The target is a bacterial DUF2283 domain-containing protein, or possibly one domain of it.

Target sequence: MKVHFDEKLDALYFHLDDSKIVESEEIQPGIIFDFNDQNQVVGIEIIQVRTRIPHANFKKIELEVS

Starting nanobody, numbered sequentially along the chain: QVQLVESGGGLVQPGGSLRLSCAASGFTVRLYTMYWVRQAPGKGPEWLSHMYRESNVTKYTDSVKGRFTISRDNAKNTLYLQMNSLKPDDTAVYYCVAVHLAYEGLDYWGQGTQVTVSS

The two are predicted to dock like this:
């Protein structure tokens, strides 16, 4: 799983799987799911991130595994 | 085969208007975040405006806000830039660019269309 923040677009992208994207859907305002040919979610894009999380620091992300 | 073809550029007097078109083939414009970028002689590229994929959300740089309008026609697979109140400083080659964050570094660029604003 890879997470990318694009400062120019003010958007986060979560790479969940490497299979090809064949369709997309905005499931809520500013939240876009990418689907493969088996209708599985392979990526998620969140736009207008600074509006949603005004003080977030995306240069450092922590993943906790228990 | 992906292709972006810009058109609608030309010579126009200050205060005039032009509408640029970007016809896409080989992909669906709705699935990509679409940009207009311009490059004037001797300057770096200026990212003017974009429309986010799957949505109607748009952004503009301050130099064109209020004068330029980005729009998308999904049925025609075409992006537009309406340019009003043109100034000599708007003289540049204008490019259409398609971006998808799943494909880092694989932006698609058109060949560009020249806009010249001169009396």

Nothing here has been tested at the bench, so every structure and every effect on binding is a computed prediction.

If I may ask, does E54G reduce how well the binder holds onto the target? Yes, the predicted hold is reduced. In CDR2, E54 rests against the target's S24 and I32, although its negative charge lies close to the target's E23. Glycine removes that repulsion, but it also gives up the packing and only grazes the target's E26. A side chain here seems to be worth having even when its charge is unsuitable. E54 stays.

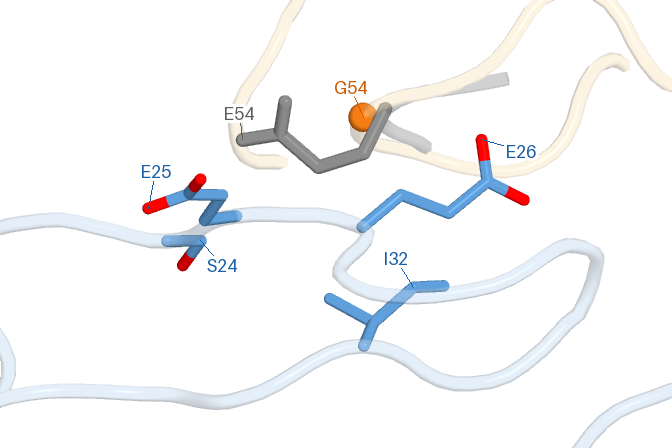
E54G near the target's S24, E25, E26 and I32, with the old side chain in gray, the new in orange and target residues in blue. Each close-up shows one of several predicted models, with close polar atoms joined by dashes; the text follows the consensus of the predictions, so the two can differ.

Does L101W damage binding to the target? It does, and predicted binding suffers badly. L101, in CDR3, nestles among the target's D6, L9, A11, Y13 and E45. Tryptophan reaches H4 and hydrogen bonds to E45, but lets go of L9. Elsewhere the binder's Y35, R53 and A102 lose their packing against the target's K8, I32 and Y13, respectively. The large ring probably does not fit without disturbing the surrounding interface, and it is discarded.

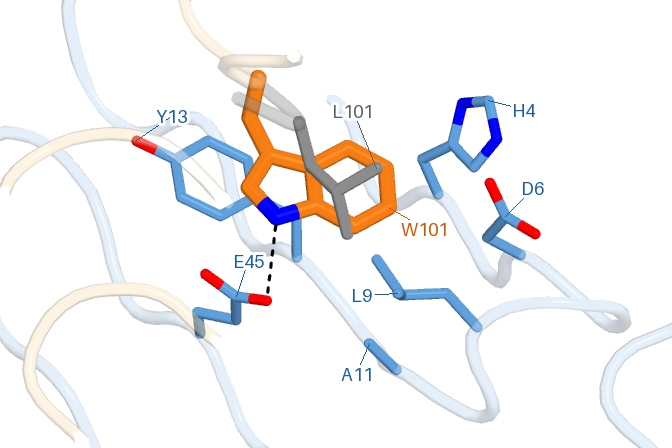
L101W with the target's H4, D6, L9, A11, Y13 and E45.

Is the E104L variant expected to keep, gain or lose binding? It is likely to keep it. E104, in CDR3, forms a salt bridge with the target's K2, and both hydrogen bonds to and leans on the target's H4. Leucine retains only the packing. The polar contacts apparently add little, perhaps because water competes well for them. With nothing gained, the starting sequence remains the best design so far.

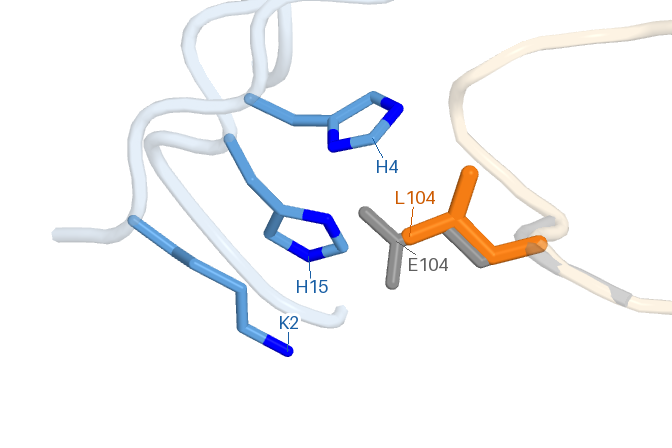
E104L with the target's K2, H4 and H15.

Would L101T loosen the binder's hold? Yes, the modelled hold is looser. Threonine touches and hydrogen bonds to the target's E45, but the leucine's contacts with D6, L9, A11 and Y13 are gone. A small polar side chain seems a poor match for a patch partly lined by nonpolar and aromatic groups, even when its hydroxyl finds a partner. Leucine stays.

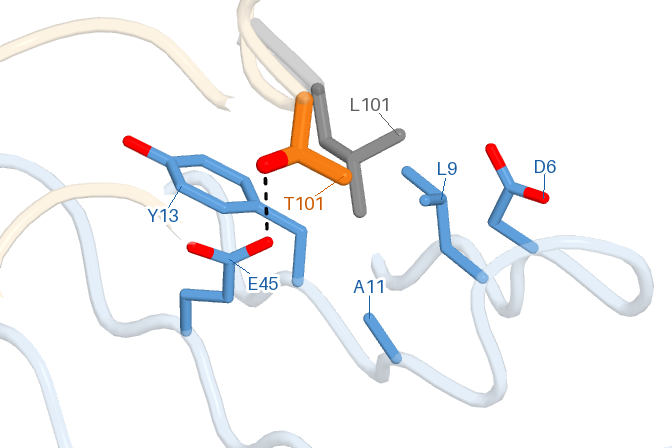
L101T with the target's D6, L9, A11, Y13 and E45.

Does binding suffer with K59T? It doesn't, as predicted binding is stable. K59, on the CDR2 side of the binder, only brushes the target's Q48, and the shorter threonine makes no lasting contact. There seems to be little to lose at this fringe position, and the mutation is not adopted.

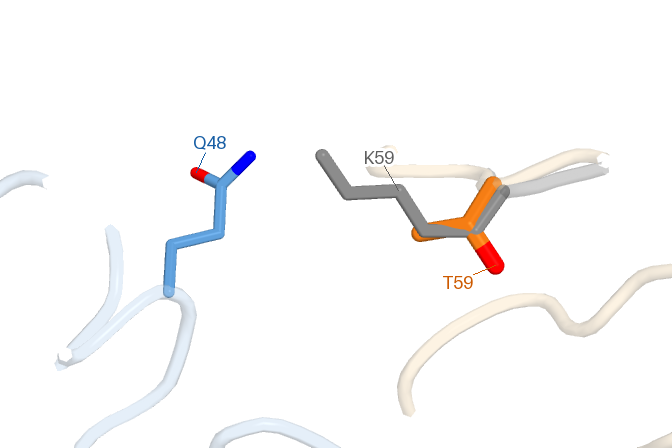
K59T with the target's Q48.

What is A102V expected to do to binding? It is likely to weaken it greatly. Both alanine and valine at this CDR3 position lie against the target's Y13, so the differences appear elsewhere. The binder's Y35 and W47 come away from the target's K8, and L101 comes away from L9. A new hydrogen bond from the binder's S55 to the target's E26 does not compensate. The branched valine may need more room than Y13 allows, shifting the binder off the K8 and L9 loop. Alanine is retained.

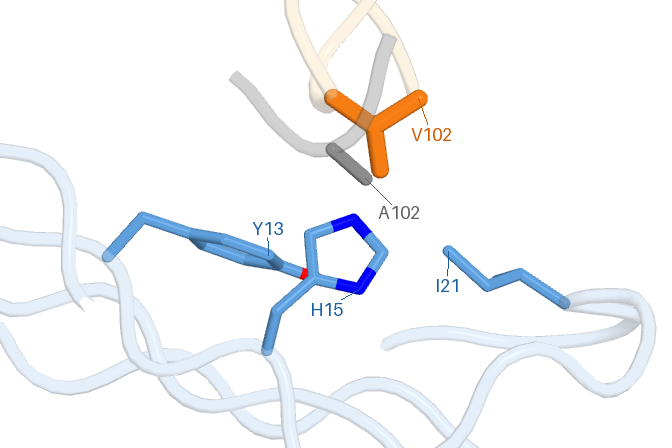
A102V with the target's Y13, H15 and I21.

Do L31R and E54L together reduce the hold on the target? No, the predicted hold becomes firmer. In CDR1, L31 lies against the target's S24, whereas arginine only skims V22 and E23. In CDR2, leucine keeps the glutamate's contacts with the target's S24 and I32, adds E25 and removes the like charge beside E23. The binder's T33 now meets the target's L9, while Y35 leaves K8 and L9, and R30 loses its salt bridge to E23.

Keeping bulk at position 54 without a negative charge plausibly suits this acidic stretch, and would fit the result with glycine. This round cannot divide the credit between the mutations, however. Both are carried forward in the new best design so far.

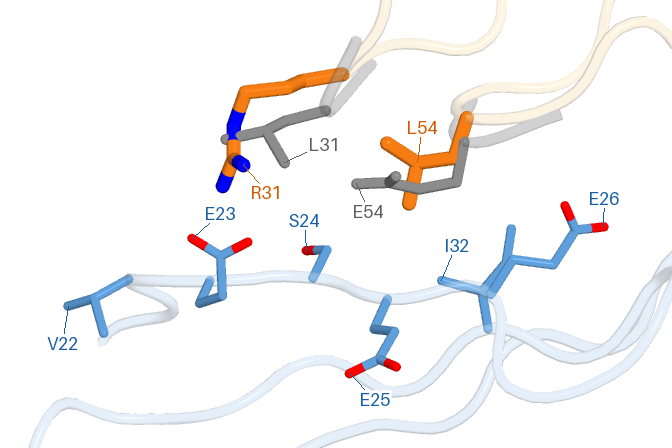
L31R and E54L with the target's V22, E23, S24, E25, E26 and I32.

Is H100V harmful to binding? It is, and computed binding suffers. H100, in CDR3, lies against the target's Y13 in the starting design, but by now only grazes I21 and D34. Valine makes no persistent contact, while the binder's Y103 gains a hydrogen bond to the backbone of the target's I21. These small changes do not explain the loss, though the histidine might help to shape CDR3. It stays in place.

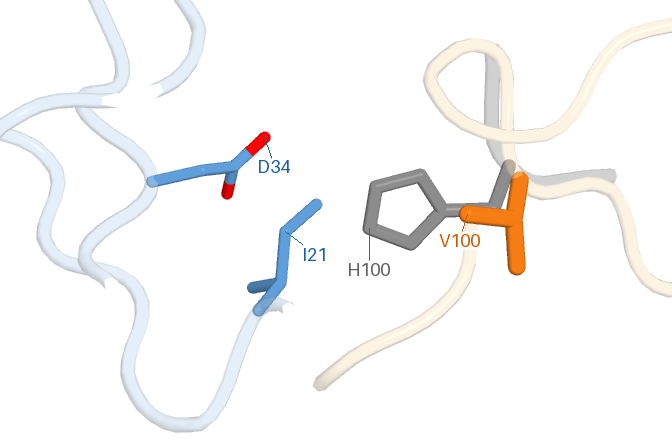
H100V with the target's I21 and D34.

Should a variant with both H50Q and S55R keep, gain or lose binding? It is likely to lose some. Both positions are in CDR2. Glutamine preserves the histidine's packing on the target's L9 and hydrogen bonds to its backbone. Arginine replaces the serine's faint contacts with the target's E26 and I47 with packing and a salt bridge at E26. The binder's Y35 regains L9 as T33 loses it, and K59 hydrogen bonds to the backbone of the target's K8. These mostly attractive changes do not account for the outcome, and neither mutation can be blamed alone. Both are dropped.

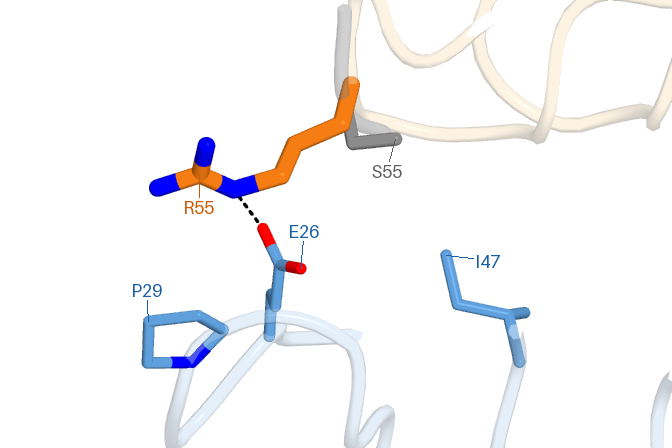
S55R with the target's E26, P29 and I47.

Does S55T weaken the binder's grip? No, the modelled grip tightens. Where serine hardly reaches the target's E26 and I47, threonine settles against E26. The binder's Y35 returns to the target's L9, and Y52 gains a hydrogen bond to the backbone of D10 and a contact with Q48, although L54 leaves I32. The added methyl group may fill a small gap and help seat CDR2. S55T joins the best design so far.

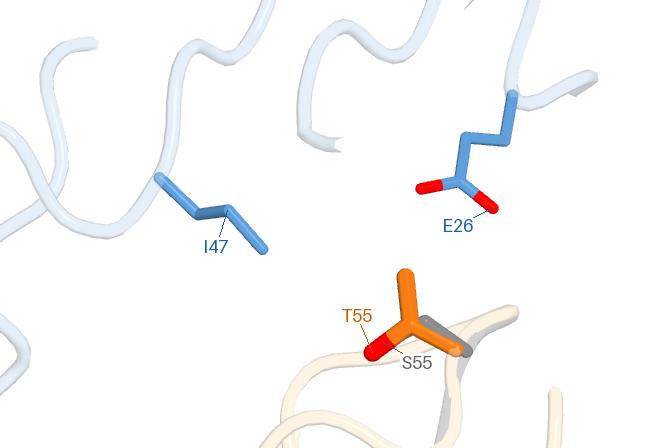
S55T with the target's E26 and I47.

Does Y35W impair binding? It doesn't, and predicted binding improves. At the end of CDR1, Y35 touches only the target's L9, whereas tryptophan covers both K8 and L9. The binder's H50 and Y52 give up hydrogen bonds to the backbone of the target's L9 and D10, respectively, and Y52 leaves Q48. A broader ring against the leucine and the hydrocarbon stem of the lysine appears to outweigh those losses. Y35W is carried forward.

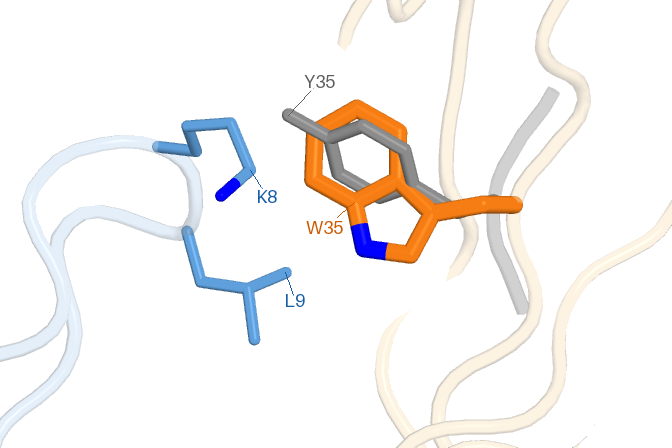
Y35W with the target's K8 and L9.

How is binding expected to fare with R53A and E104Y together? It is likely to fall sharply. R53, in CDR2, lies along the target's I32 and forms salt bridges with D34 and E45, while alanine keeps only a trace of the I32 contact. Tyrosine at 104 still leans on the target's H4 but loses the hydrogen bond to it and the salt bridge to K2. The binder's L101 also leaves the target's L9, and R31 gains a hydrogen bond to the backbone of V22.

Since E104L removes the same polar contacts at no evident cost, the loss of the arginine is the likelier cause, though R53A is not tried alone. Neither mutation is kept.

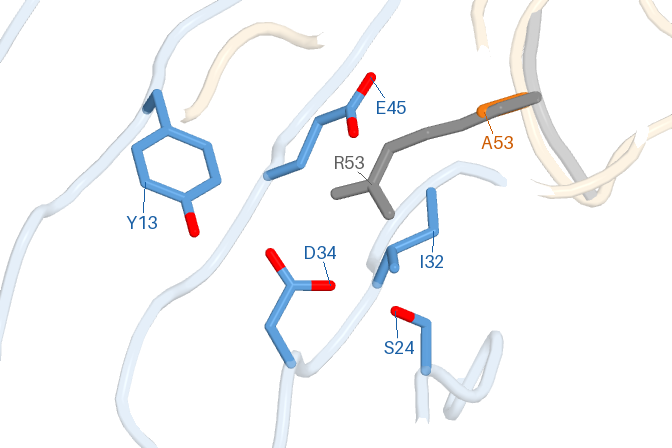
R53A with the target's Y13, S24, I32, D34 and E45.

Is the hold on the target reduced by Y52F? No, the predicted hold is essentially unaffected. Y52, in CDR2, sits against the target's L9 and I47 and hydrogen bonds to the backbone of L9. Phenylalanine lacks the hydroxyl and loses that bond, but keeps the packing and adds A11. The ring seems to do most of the work. The best design so far keeps its tyrosine.

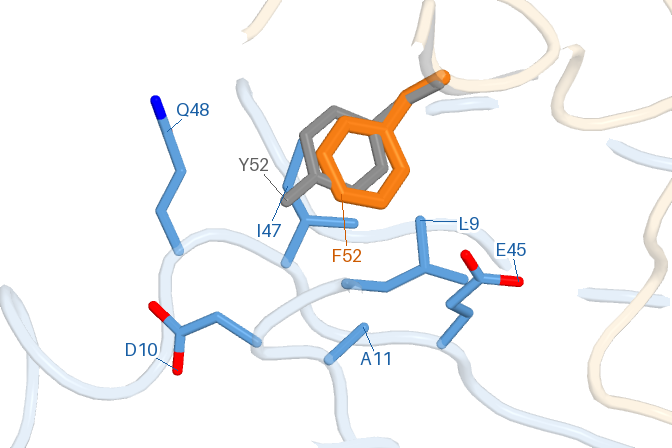
Y52F with the target's L9, D10, A11, E45, I47 and Q48.

Does E104P damage binding? It doesn't, and modelled binding holds steady. Proline gives up all the glutamate's contacts with the target's K2 and H4 and only brushes H15. Even the packing on H4 therefore looks dispensable. Proline offers no advantage, however, and is not adopted.

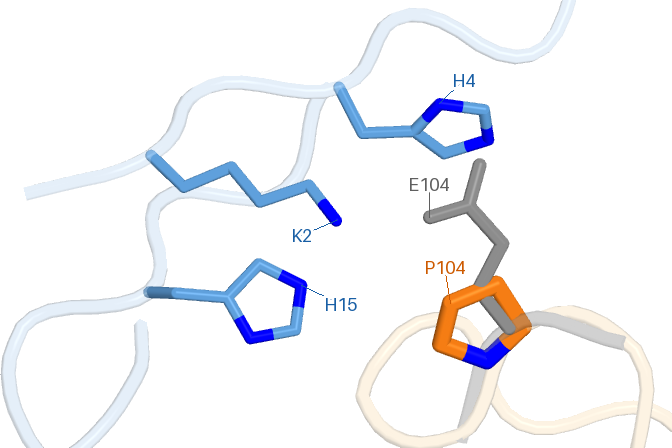
E104P with the target's K2, H4 and H15.

Will the E104T variant keep, gain or lose binding? It is predicted to keep it. Threonine cannot form the salt bridge to the target's K2 and scarcely reaches H4. With leucine, proline and threonine all tolerated, the position appears to contribute little, however convincing the glutamate's contacts look. E104 remains.

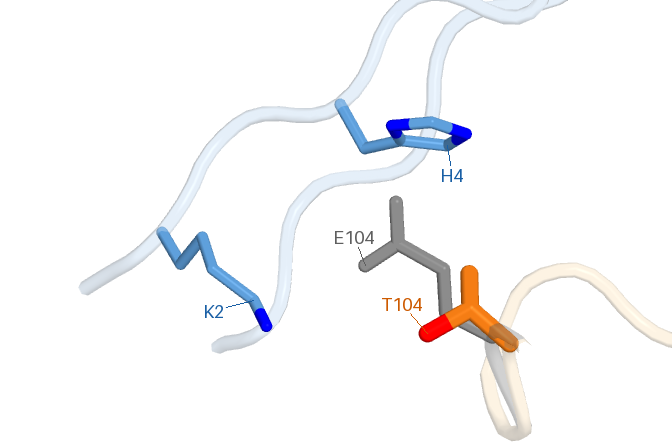
E104T with the target's K2 and H4.

Does L101P lessen the binder's hold? No, the computed hold is about the same. Proline stays against the target's Y13 and E45 but loses D6, L9 and A11. The loss of those contacts is therefore unlikely to be the whole explanation for the threonine result. A nonpolar side chain of modest size may be what matters, and proline might also recover something by stiffening CDR3. Leucine is retained.

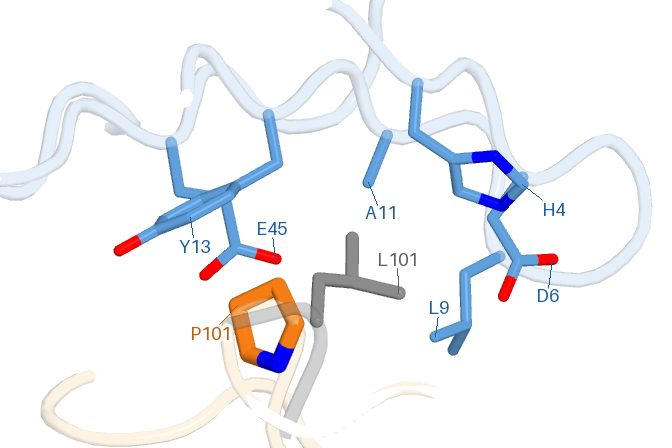
L101P with the target's H4, D6, L9, A11, Y13 and E45.

Does binding suffer with H100I? It does, according to the prediction. Like valine, isoleucine loses the histidine's light touch on the target's I21 and D34 and finds no stable partner. The binder's Y103 now meets the target's H4 and H15, while L101 comes away from D6, L9 and A11. Valine and isoleucine both branch close to the backbone, so they may favor a less suitable CDR3 shape, though the contacts alone do not establish this. Histidine stays.

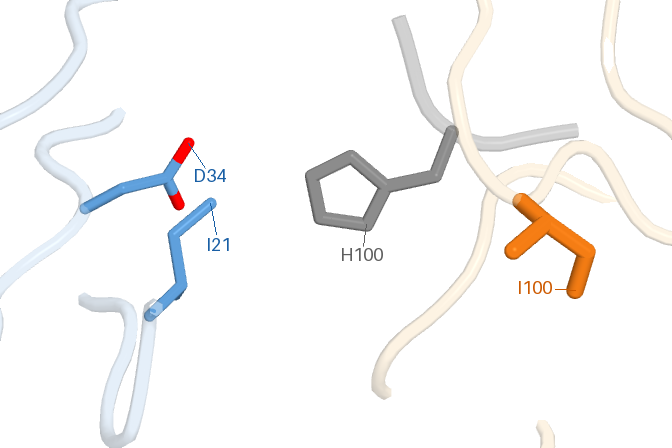
H100I with the target's I21 and D34.

What is the expected effect of R31K on binding? It is likely to leave it much as it is. R31 only skims the target's V22, and lysine keeps the positive charge without making any regular contact. The arginine's particular shape seems unimportant, although this swap says nothing about whether the charge helps. R31 is kept.

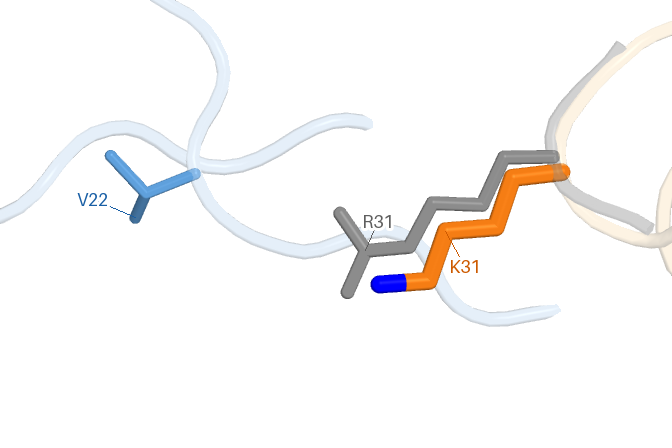
R31K with the target's V22.

Does L54H reduce how well the binder holds on? No, the predicted hold hardly changes. Leucine rests on the target's S24 and E25, and histidine on S24 and I32. The binder's R31 also gains a salt bridge to the target's E23 and a hydrogen bond to the backbone of V22, with no net benefit. Taken with glycine and glutamate, this suggests that the position suits some bulk without a negative charge. Leucine stays.

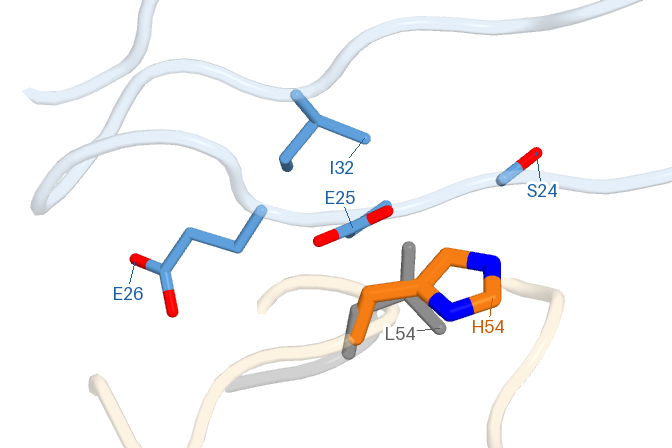
L54H with the target's S24, E25, E26 and I32.

The best design overall carries L31R, Y35W, E54L and S55T. It is predicted to bind far better than the starting nanobody, and its interface is modelled with confidence.

Final sequence: QVQLVESGGGLVQPGGSLRLSCAASGFTVRRYTMWWVRQAPGKGPEWLSHMYRLTNVTKYTDSVKGRFTISRDNAKNTLYLQMNSLKPDDTAVYYCVAVHLAYEGLDYWGQGTQVTVSS

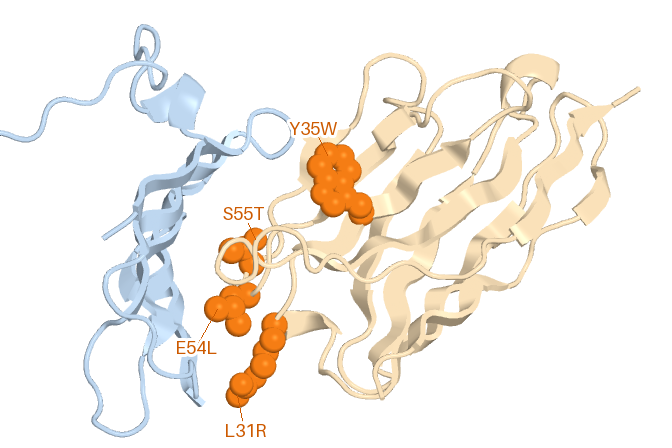
The whole final complex, with the target in pale blue, the binder in pale orange and side chains that differ from the start as orange spheres.

The predictions favor a binder that encloses the target's K8 and L9 loop, here with T33, W35, W47, H50 and Y52, while V57 covers the target's I47 and Q48. Tryptophan is preferred to tyrosine at 35, and either tyrosine or phenylalanine serves at 52. Against the strands around the target's Y13, they favor leucine or proline at binder position 101, alanine at 102 and histidine at 100.

On the target's acidic side, they support keeping the binder's R53 paired with D34 and E45, although that evidence comes from a double mutation. Leucine or histidine at 54 suits the target's S24 region, and threonine at 55 suits E26. Binder positions 59 and 104 tolerate the single changes tried, and 31 accepts arginine or lysine.

The predictions argue against tryptophan or threonine at 101, valine at 102, valine or isoleucine at 100, glycine at 54, and the pairings of H50Q with S55R and R53A with E104Y. Across these rounds, they favor side chains that fit the available space more consistently than they favor added hydrogen bonds or salt bridges.